Student: The target is a LysR family transcriptional regulator from Sphingobium fluviale, possibly just one domain. The site spans several helices and neighboring loops.

The target sequence is: MINAGRKRISRVNVRTFDIGKFDLNLLRALHMLLRERNVTRAANELHVTQQAMSGSLKRLRQHFDDPLFIRVGQHLEPTPMVLIFIES

The starting nanobody, numbered sequentially along its chain, is: EVQLVESGGGLVQPGGSLRLSCAASDYSFSDYIMGWYRQAPGKGREFVAAILLPRVTSYADSVKGRFTISRDNSKNTVYLQMNSLRAEDTAVYYCAADPVSRPGLNYWGQGTQVTVSS

A model of the two together, with the target as the first chain:
């Protein structure tokens, strides 16, 4: 029987991120940025201004201490931290 | 339209544990913020926990460190693991689905009773 507990750090080192109580609008922004890979399109999908979406991304970056997305040409590419968010 | 069915409630002693489940009937499950709310008799409905991505969650202060929300997108199911239960956790627990693209439009289950009593 393989016991995952014998690998002393893998389960205890799984990062889980608490984005804060009742800050669902940041969760909506994160989801839409991940789906659209573009600030203007994400803002349009949530019916907010581009300035509001950029502000949400800035708050997400401060919370996670990570860029989360970097600009590559006309698109956003997720950083490795964002890929961790979707791991089961 | 989303149909949500909660299960796993029951009677448990203080300090005990329960695991709630909420099965969703919607193909678009990954596009919802899934959450748990609760309502004690004579009180308003209060937020307990929410999850967007497997590792991105939010908790009410009263449950942090005791409750864990998780989701399994392959089963369209969200879970609430409740540990170190207290009498004040007694309530009807509701699953909620909040479509990311349509803020303020929540779908609710019928609820499952959790009773913490000796």
């Amino acid at each position: 029987m393989i016991n995952a507990g014998r690998k002393r750090i893998s389960r205890v080192n799984v990062r889980t991120f608490d984005i804060g109580k009742f800050d669902l609008n940041l969760l909506r922004a994160l989801h839409m940025l991940l789906r659209e890979r573009n600030v203007t399109r994400a803002a349009n999908e949530l019916h907010v201004t581009q300035q509001a979406m950029s502000g949400s991304l800035k708050r997400l970056r401060q919370h996670f201490d990570d860029p989360l997305f970097i600009r590559v040409g006309q698109h956003l590419e997720p950083t490795p931290m964002v890929l961790i968010f979707i791991e089961s | 339209e989303v149909q949500l069915v909660e299960s796993g409630g029951g009677l448990v002693q203080p300090g005990g544990s329960l695991r709630l489940s909420c099965a969703a009937s919607d193909y678009s499950f990954s596009d919802y913020i899934m959450g748990w709310y609760r309502q004690a008799p004579g009180k308003g409905r209060e937020f307990v926990a929410a999850i967007l991505l497997p590792r991105v969650t939010s908790y009410a202060d009263s449950v942090k460190g005791r409750f864990t929300i998780s989701r399994d997108n392959s089963k369209n199911t969200v879970y609430l693991q409740m540990n170190s239960l207290r009498a004040e956790d007694t309530a009807v627990y509701y699953c909620a689905a909040d479509p990311v693209s349509r803020p303020g439009l929540n779908y609710w289950g019928q609820g499952t009773q959790v009773t913490v009593s000796s």

How are mutations judged?

Tutor: All structures and binding effects here come from computer modelling, not measurement. Each round is compared with the parent, the best design so far.

Student: What does asparagine in place of Leu52 do in CDR2?

Tutor: Predicted binding is weaker. Leucine rests against the target's Leu27 and His31, where a polar amide probably fits poorly. The mutant cannot be placed reliably, so its contacts are unknown.

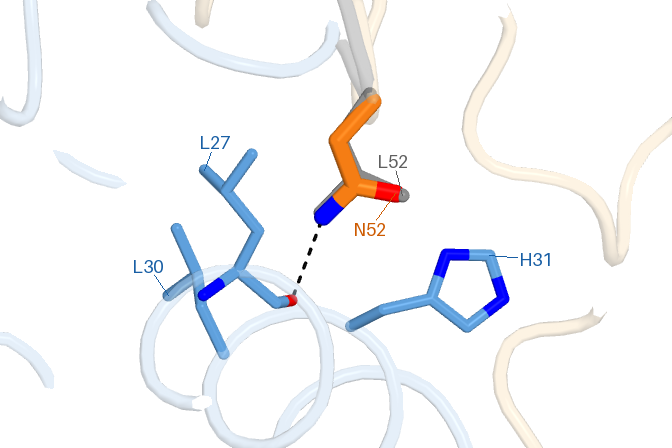
Asparagine (orange) replaces Leu52 (gray) near target Leu27, Leu30 and His31 (blue). Each close-up shows one of several predicted models, with close polar atoms joined by dashes; the discussion ignores those that don't recur across predictions.

Student: And tryptophan in place of Ile33, in CDR1?

Tutor: It ranks lower. Isoleucine meets the target's Leu24, Leu27 and Arg28. The bulky ring may not fit there, though no dependable structure confirms this.

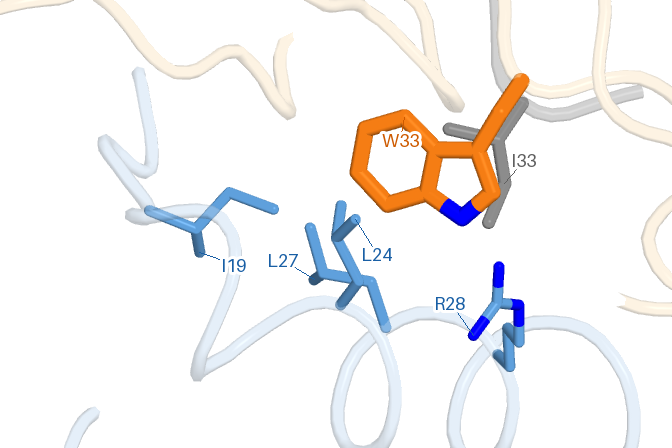
Tryptophan replaces Ile33 near target Leu24, Leu27 and Arg28.

Student: Tryptophan in place of Val100, in CDR3?

Tutor: That is also a poorer predicted binder. Valine lies against the target's Arg28 and His31. Crowding is plausible, but the mutant's placement is uncertain.

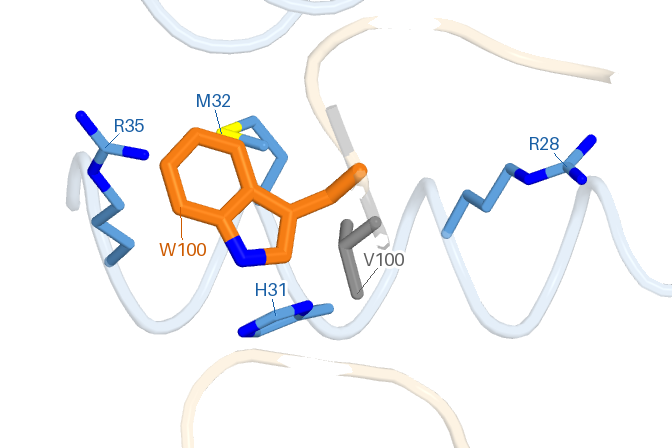
Tryptophan replaces Val100 near target Arg28, His31 and Met32.

Student: What about valine in place of Thr57, methionine in place of Val100 and tyrosine in place of Gly104?

Tutor: Together they rank lower. In the parent, CDR2's Thr57 forms backbone hydrogen bonds with target Phe17 and Ile19, while Val100 and, faintly, Gly104 touch target Arg28. With three mutations and no trustworthy structure, the cause stays open.

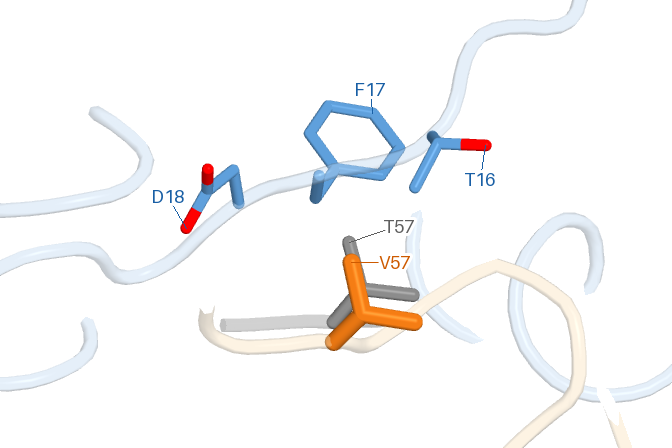
Valine replaces Thr57 near target Thr16, Phe17 and Asp18.

Student: Valine in place of Ser58, in CDR2?

Tutor: Predicted binding is about the same, so the parent stays. A hydrogen bond to the target's Gly20 backbone gives way to nonpolar contact with its Phe22 and Leu27. The binder shifts and loses contacts elsewhere, so gains and losses may cancel.

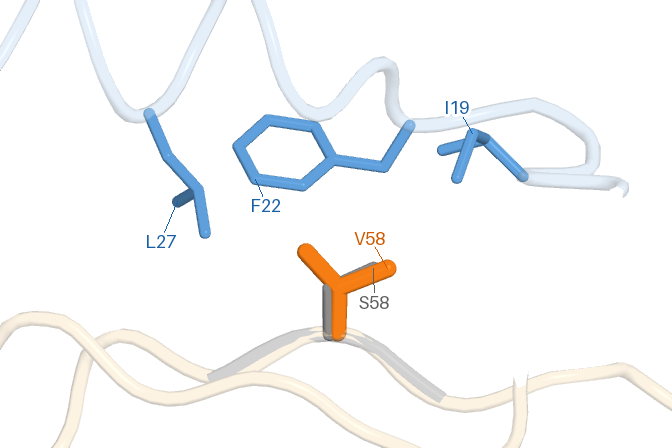
Valine replaces Ser58 near target Phe22 and Leu27, with the parent overlaid on the new pose.

Student: Tyrosine in place of Asp98, in CDR3?

Tutor: Predicted binding is far stronger, and this becomes the parent. Aspartate's salt bridge to target Arg28 is exchanged for a ring against target Leu24. The binder's Leu53 also reaches target Leu34, and its Val100 backbone hydrogen-bonds to Arg28. Covering nonpolar surface seems worth more here than pairing charges.

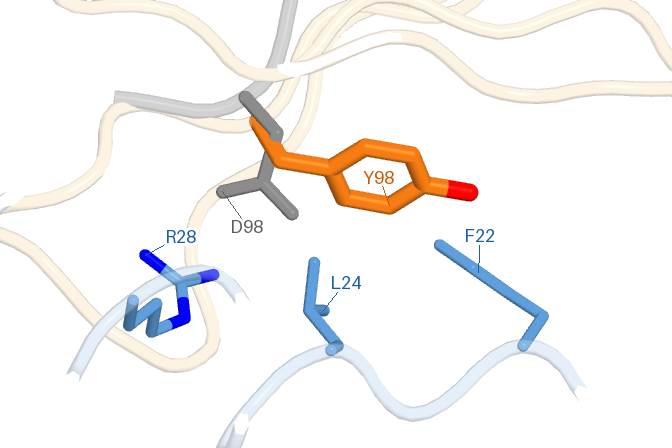
Tyrosine replaces Asp98 near target Phe22, Leu24 and Arg28.

Student: Glycine in place of Ala50, in CDR2?

Tutor: It is predicted to bind more tightly and is carried forward. Position 50 nearly loses touch with target Phe22, but the binder's Ile33 and Tyr98 now meet that ring. Removing the methyl may let it settle between them.

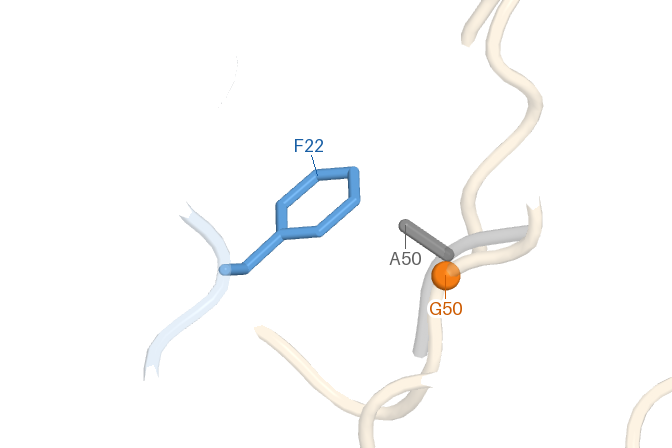
Glycine replaces Ala50 near target Phe22.

Student: How about arginine in place of Tyr59, glutamate in place of Tyr98 and lysine in place of Arg102?

Tutor: The combination ranks far lower, despite salt bridges from Arg59 to target Asp18 and from Glu98 to target Arg28. Lys102 makes no lasting contact. Losing tyrosine's cover over target Phe22 and Leu24 is a likely cost, though this round does not isolate it.

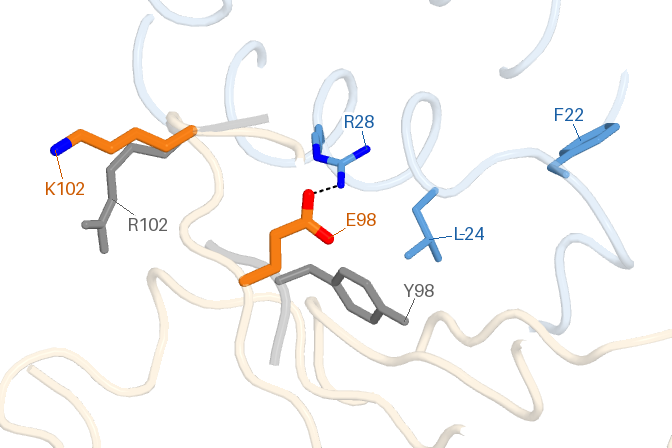
Glutamate replaces Tyr98 and lysine replaces Arg102, with target Phe22, Leu24 and Arg28.

Student: Tryptophan in place of Leu53, in CDR2?

Tutor: The ranking hardly moves, so leucine stays. Tryptophan keeps the contacts with target Leu34, Phe85 and Ile86 and adds Leu30 and His31. Touching more does not guarantee a better prediction.

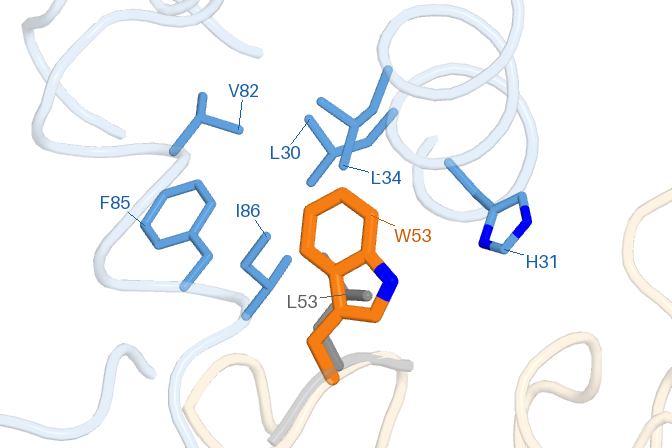
Tryptophan replaces Leu53 near target Leu30, His31, Leu34 and Phe85.

Student: Leucine in place of Val56, in the same loop?

Tutor: It is predicted to bind much more weakly. Leucine reaches target Phe64 as well as Phe85, but the binder's Leu52 loses target Leu30, and its Ser58 and Tyr98 lose target Phe22. The longer side chain may unsettle its neighbors in this parent.

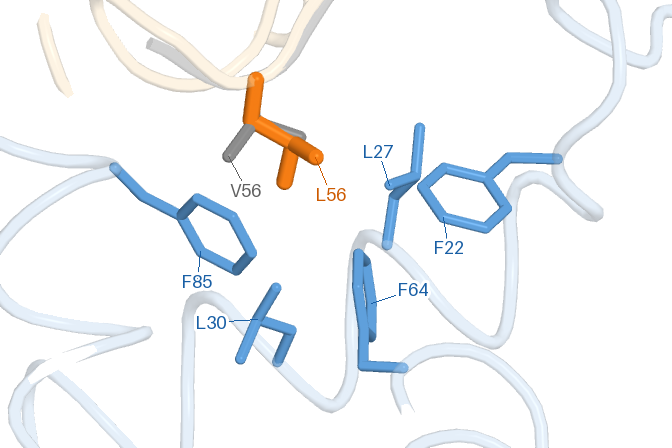
Leucine replaces Val56 near target Phe64 and Phe85, with the parent overlaid on the new pose.

Student: Aspartate in place of Tyr98, restoring the original?

Tutor: Predicted binding is far weaker, with no reliable arrangement of the complex. That supports the value of a ring against the target's Phe22 and Leu24.

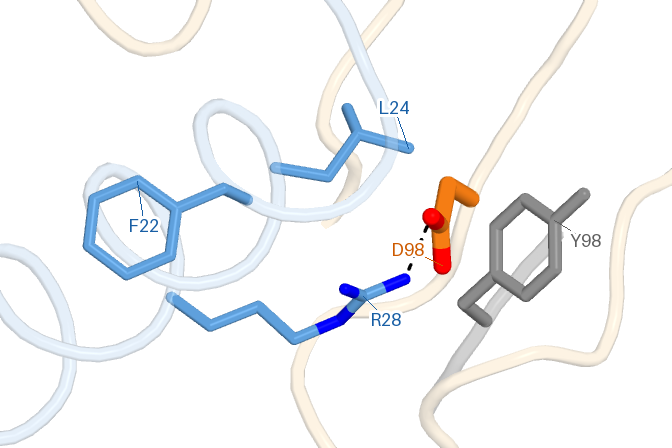
Aspartate replaces Tyr98 near target Phe22, Leu24 and Arg28.

Student: Leucine in place of Pro103, in CDR3?

Tutor: This is predicted to destabilize the complex greatly. Both residues touch target Arg28, so contacts do not explain it. Proline's rigidity may help shape the loop.

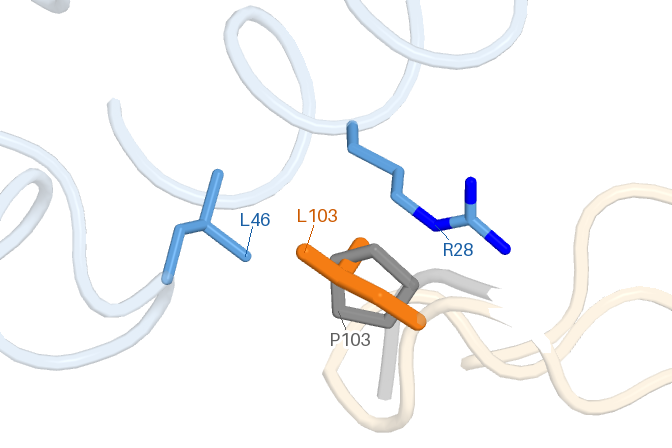
Leucine replaces Pro103 near target Arg28 and Leu46.

Student: Isoleucine in place of Leu52, glutamate in place of Tyr59 and serine in place of Gly104?

Tutor: They make a much poorer predicted binder. Position 52 keeps target Leu27 and His31 but loses Leu30, and the other two lose already marginal contacts. The binder shifts, breaking the backbone bond from its Arg55 to target Phe17. No single mutation can be blamed.

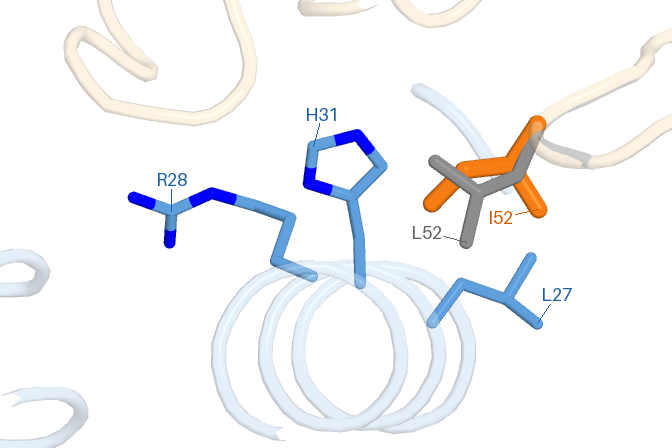
Isoleucine replaces Leu52 near target Leu27 and His31, with the parent overlaid on the new pose.

Student: Tryptophan in place of Pro54, in CDR2?

Tutor: It ranks far lower. Tryptophan retains target Ile86 and Glu87, adding Ser88 and a backbone bond to Phe85. However, the binder's Asp31 loses its hydrogen bond to target His31, and its Ser58 leaves target Ile19. Perhaps this proline also holds a useful loop shape.

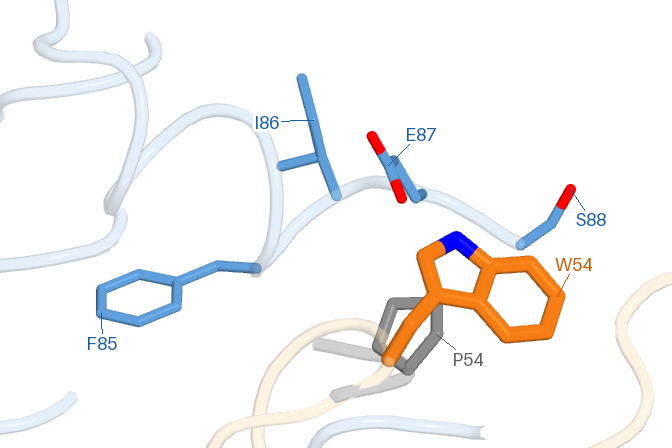
Tryptophan replaces Pro54 near target Phe85, Ile86, Glu87 and Ser88.

Student: Tryptophan in place of Tyr98?

Tutor: Predicted binding is essentially unchanged, and tyrosine stays. Either ring covers target Phe22 and Leu24, suggesting that a broad aromatic face is what counts.

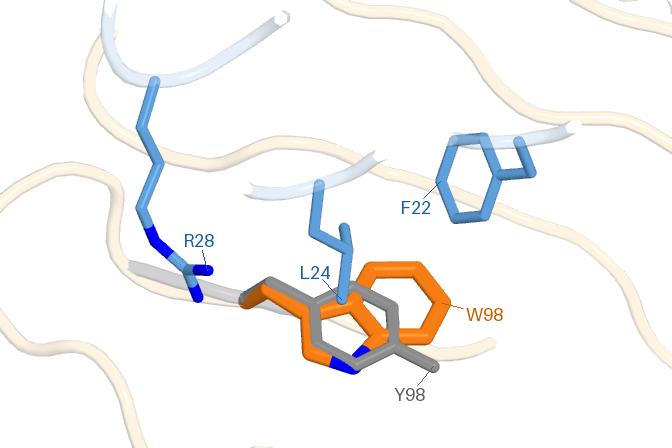
Tryptophan replaces Tyr98 near target Phe22, Leu24 and Arg28.

Student: What about tryptophan in place of Leu53, leucine in place of Val56 and histidine in place of Pro99?

Tutor: Together they are predicted to stabilize the complex, and all three enter the parent. Trp53 again adds target Leu30 and His31, while Leu56 now meets target Phe17 alongside Phe64 and Phe85. In CDR3, His99 keeps proline's backbone hydrogen bond to target Arg28.

Alone, the first mutation is neutral and the second very harmful, so the effects appear to depend on context. Histidine might let the loops accommodate the larger residues, but it is never tested alone.

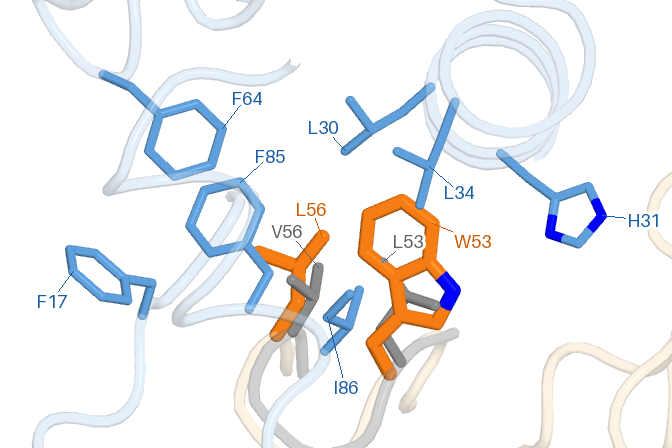
Tryptophan replaces Leu53 and leucine replaces Val56 near target Phe17, Leu34, Phe64 and Phe85.

Student: Lysine in place of Trp53?

Tutor: Predicted binding is much weaker. Lysine keeps target Leu34 and Ile86 but loses Leu30, His31 and Phe85, and the binder's Arg55 loses its backbone bond to Phe85. A slender, charged side chain probably suits this broad, mostly nonpolar patch poorly.

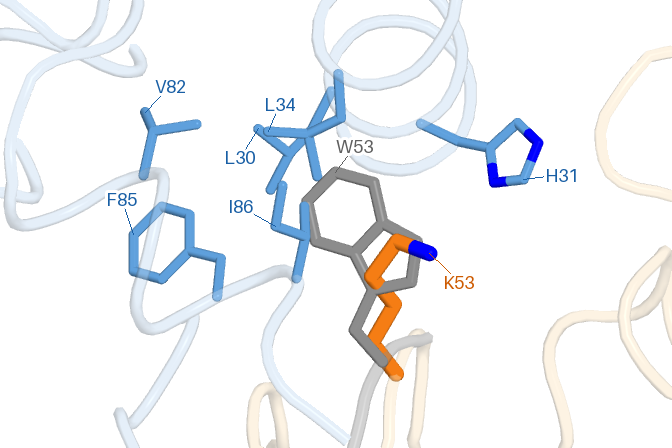
Lysine replaces Trp53 near target Leu30, Leu34, Phe85 and Ile86.

Student: Which design ranks highest overall?

Tutor: The one carrying Gly50, Trp53, Leu56, Tyr98 and His99. It ranks far above the start, and its interface is modelled with confidence.

Its sequence is: EVQLVESGGGLVQPGGSLRLSCAASDYSFSDYIMGWYRQAPGKGREFVAGILWPRLTSYADSVKGRFTISRDNSKNTVYLQMNSLRAEDTAVYYCAAYHVSRPGLNYWGQGTQVTVSS

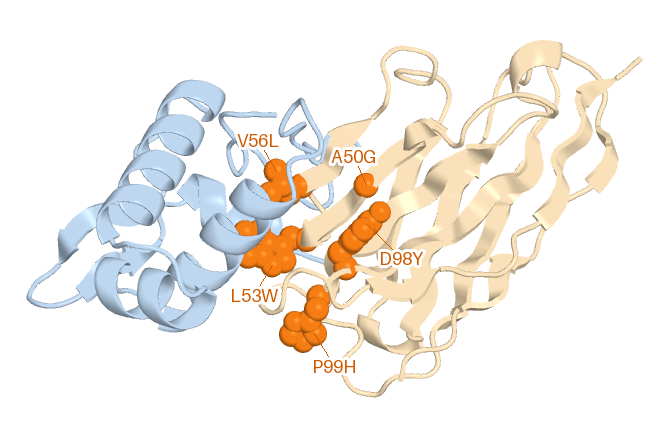
The final complex shows the target in pale blue, the binder in pale orange and mutated side chains as orange spheres.

Student: So what does this target want from a binder?

Tutor: The predictions favor an aromatic residue at binder position 98 over the target's Phe22 and Leu24, with glycine at 50 leaving room. They favor nonpolar side chains at 33, 52, 53 and 56 against the target's helices, though Leu56 succeeds only in company with Trp53 and His99. The best design also retains backbone pairing from Arg55 and Thr57, and salt bridges from Arg55 to target Glu87 and Lys64 to target Asp18.

They argue against an acidic residue at 98, lysine at 53, asparagine at 52, tryptophan at 33 or 100, and swapping the prolines at 54 and 103 for bulkier residues.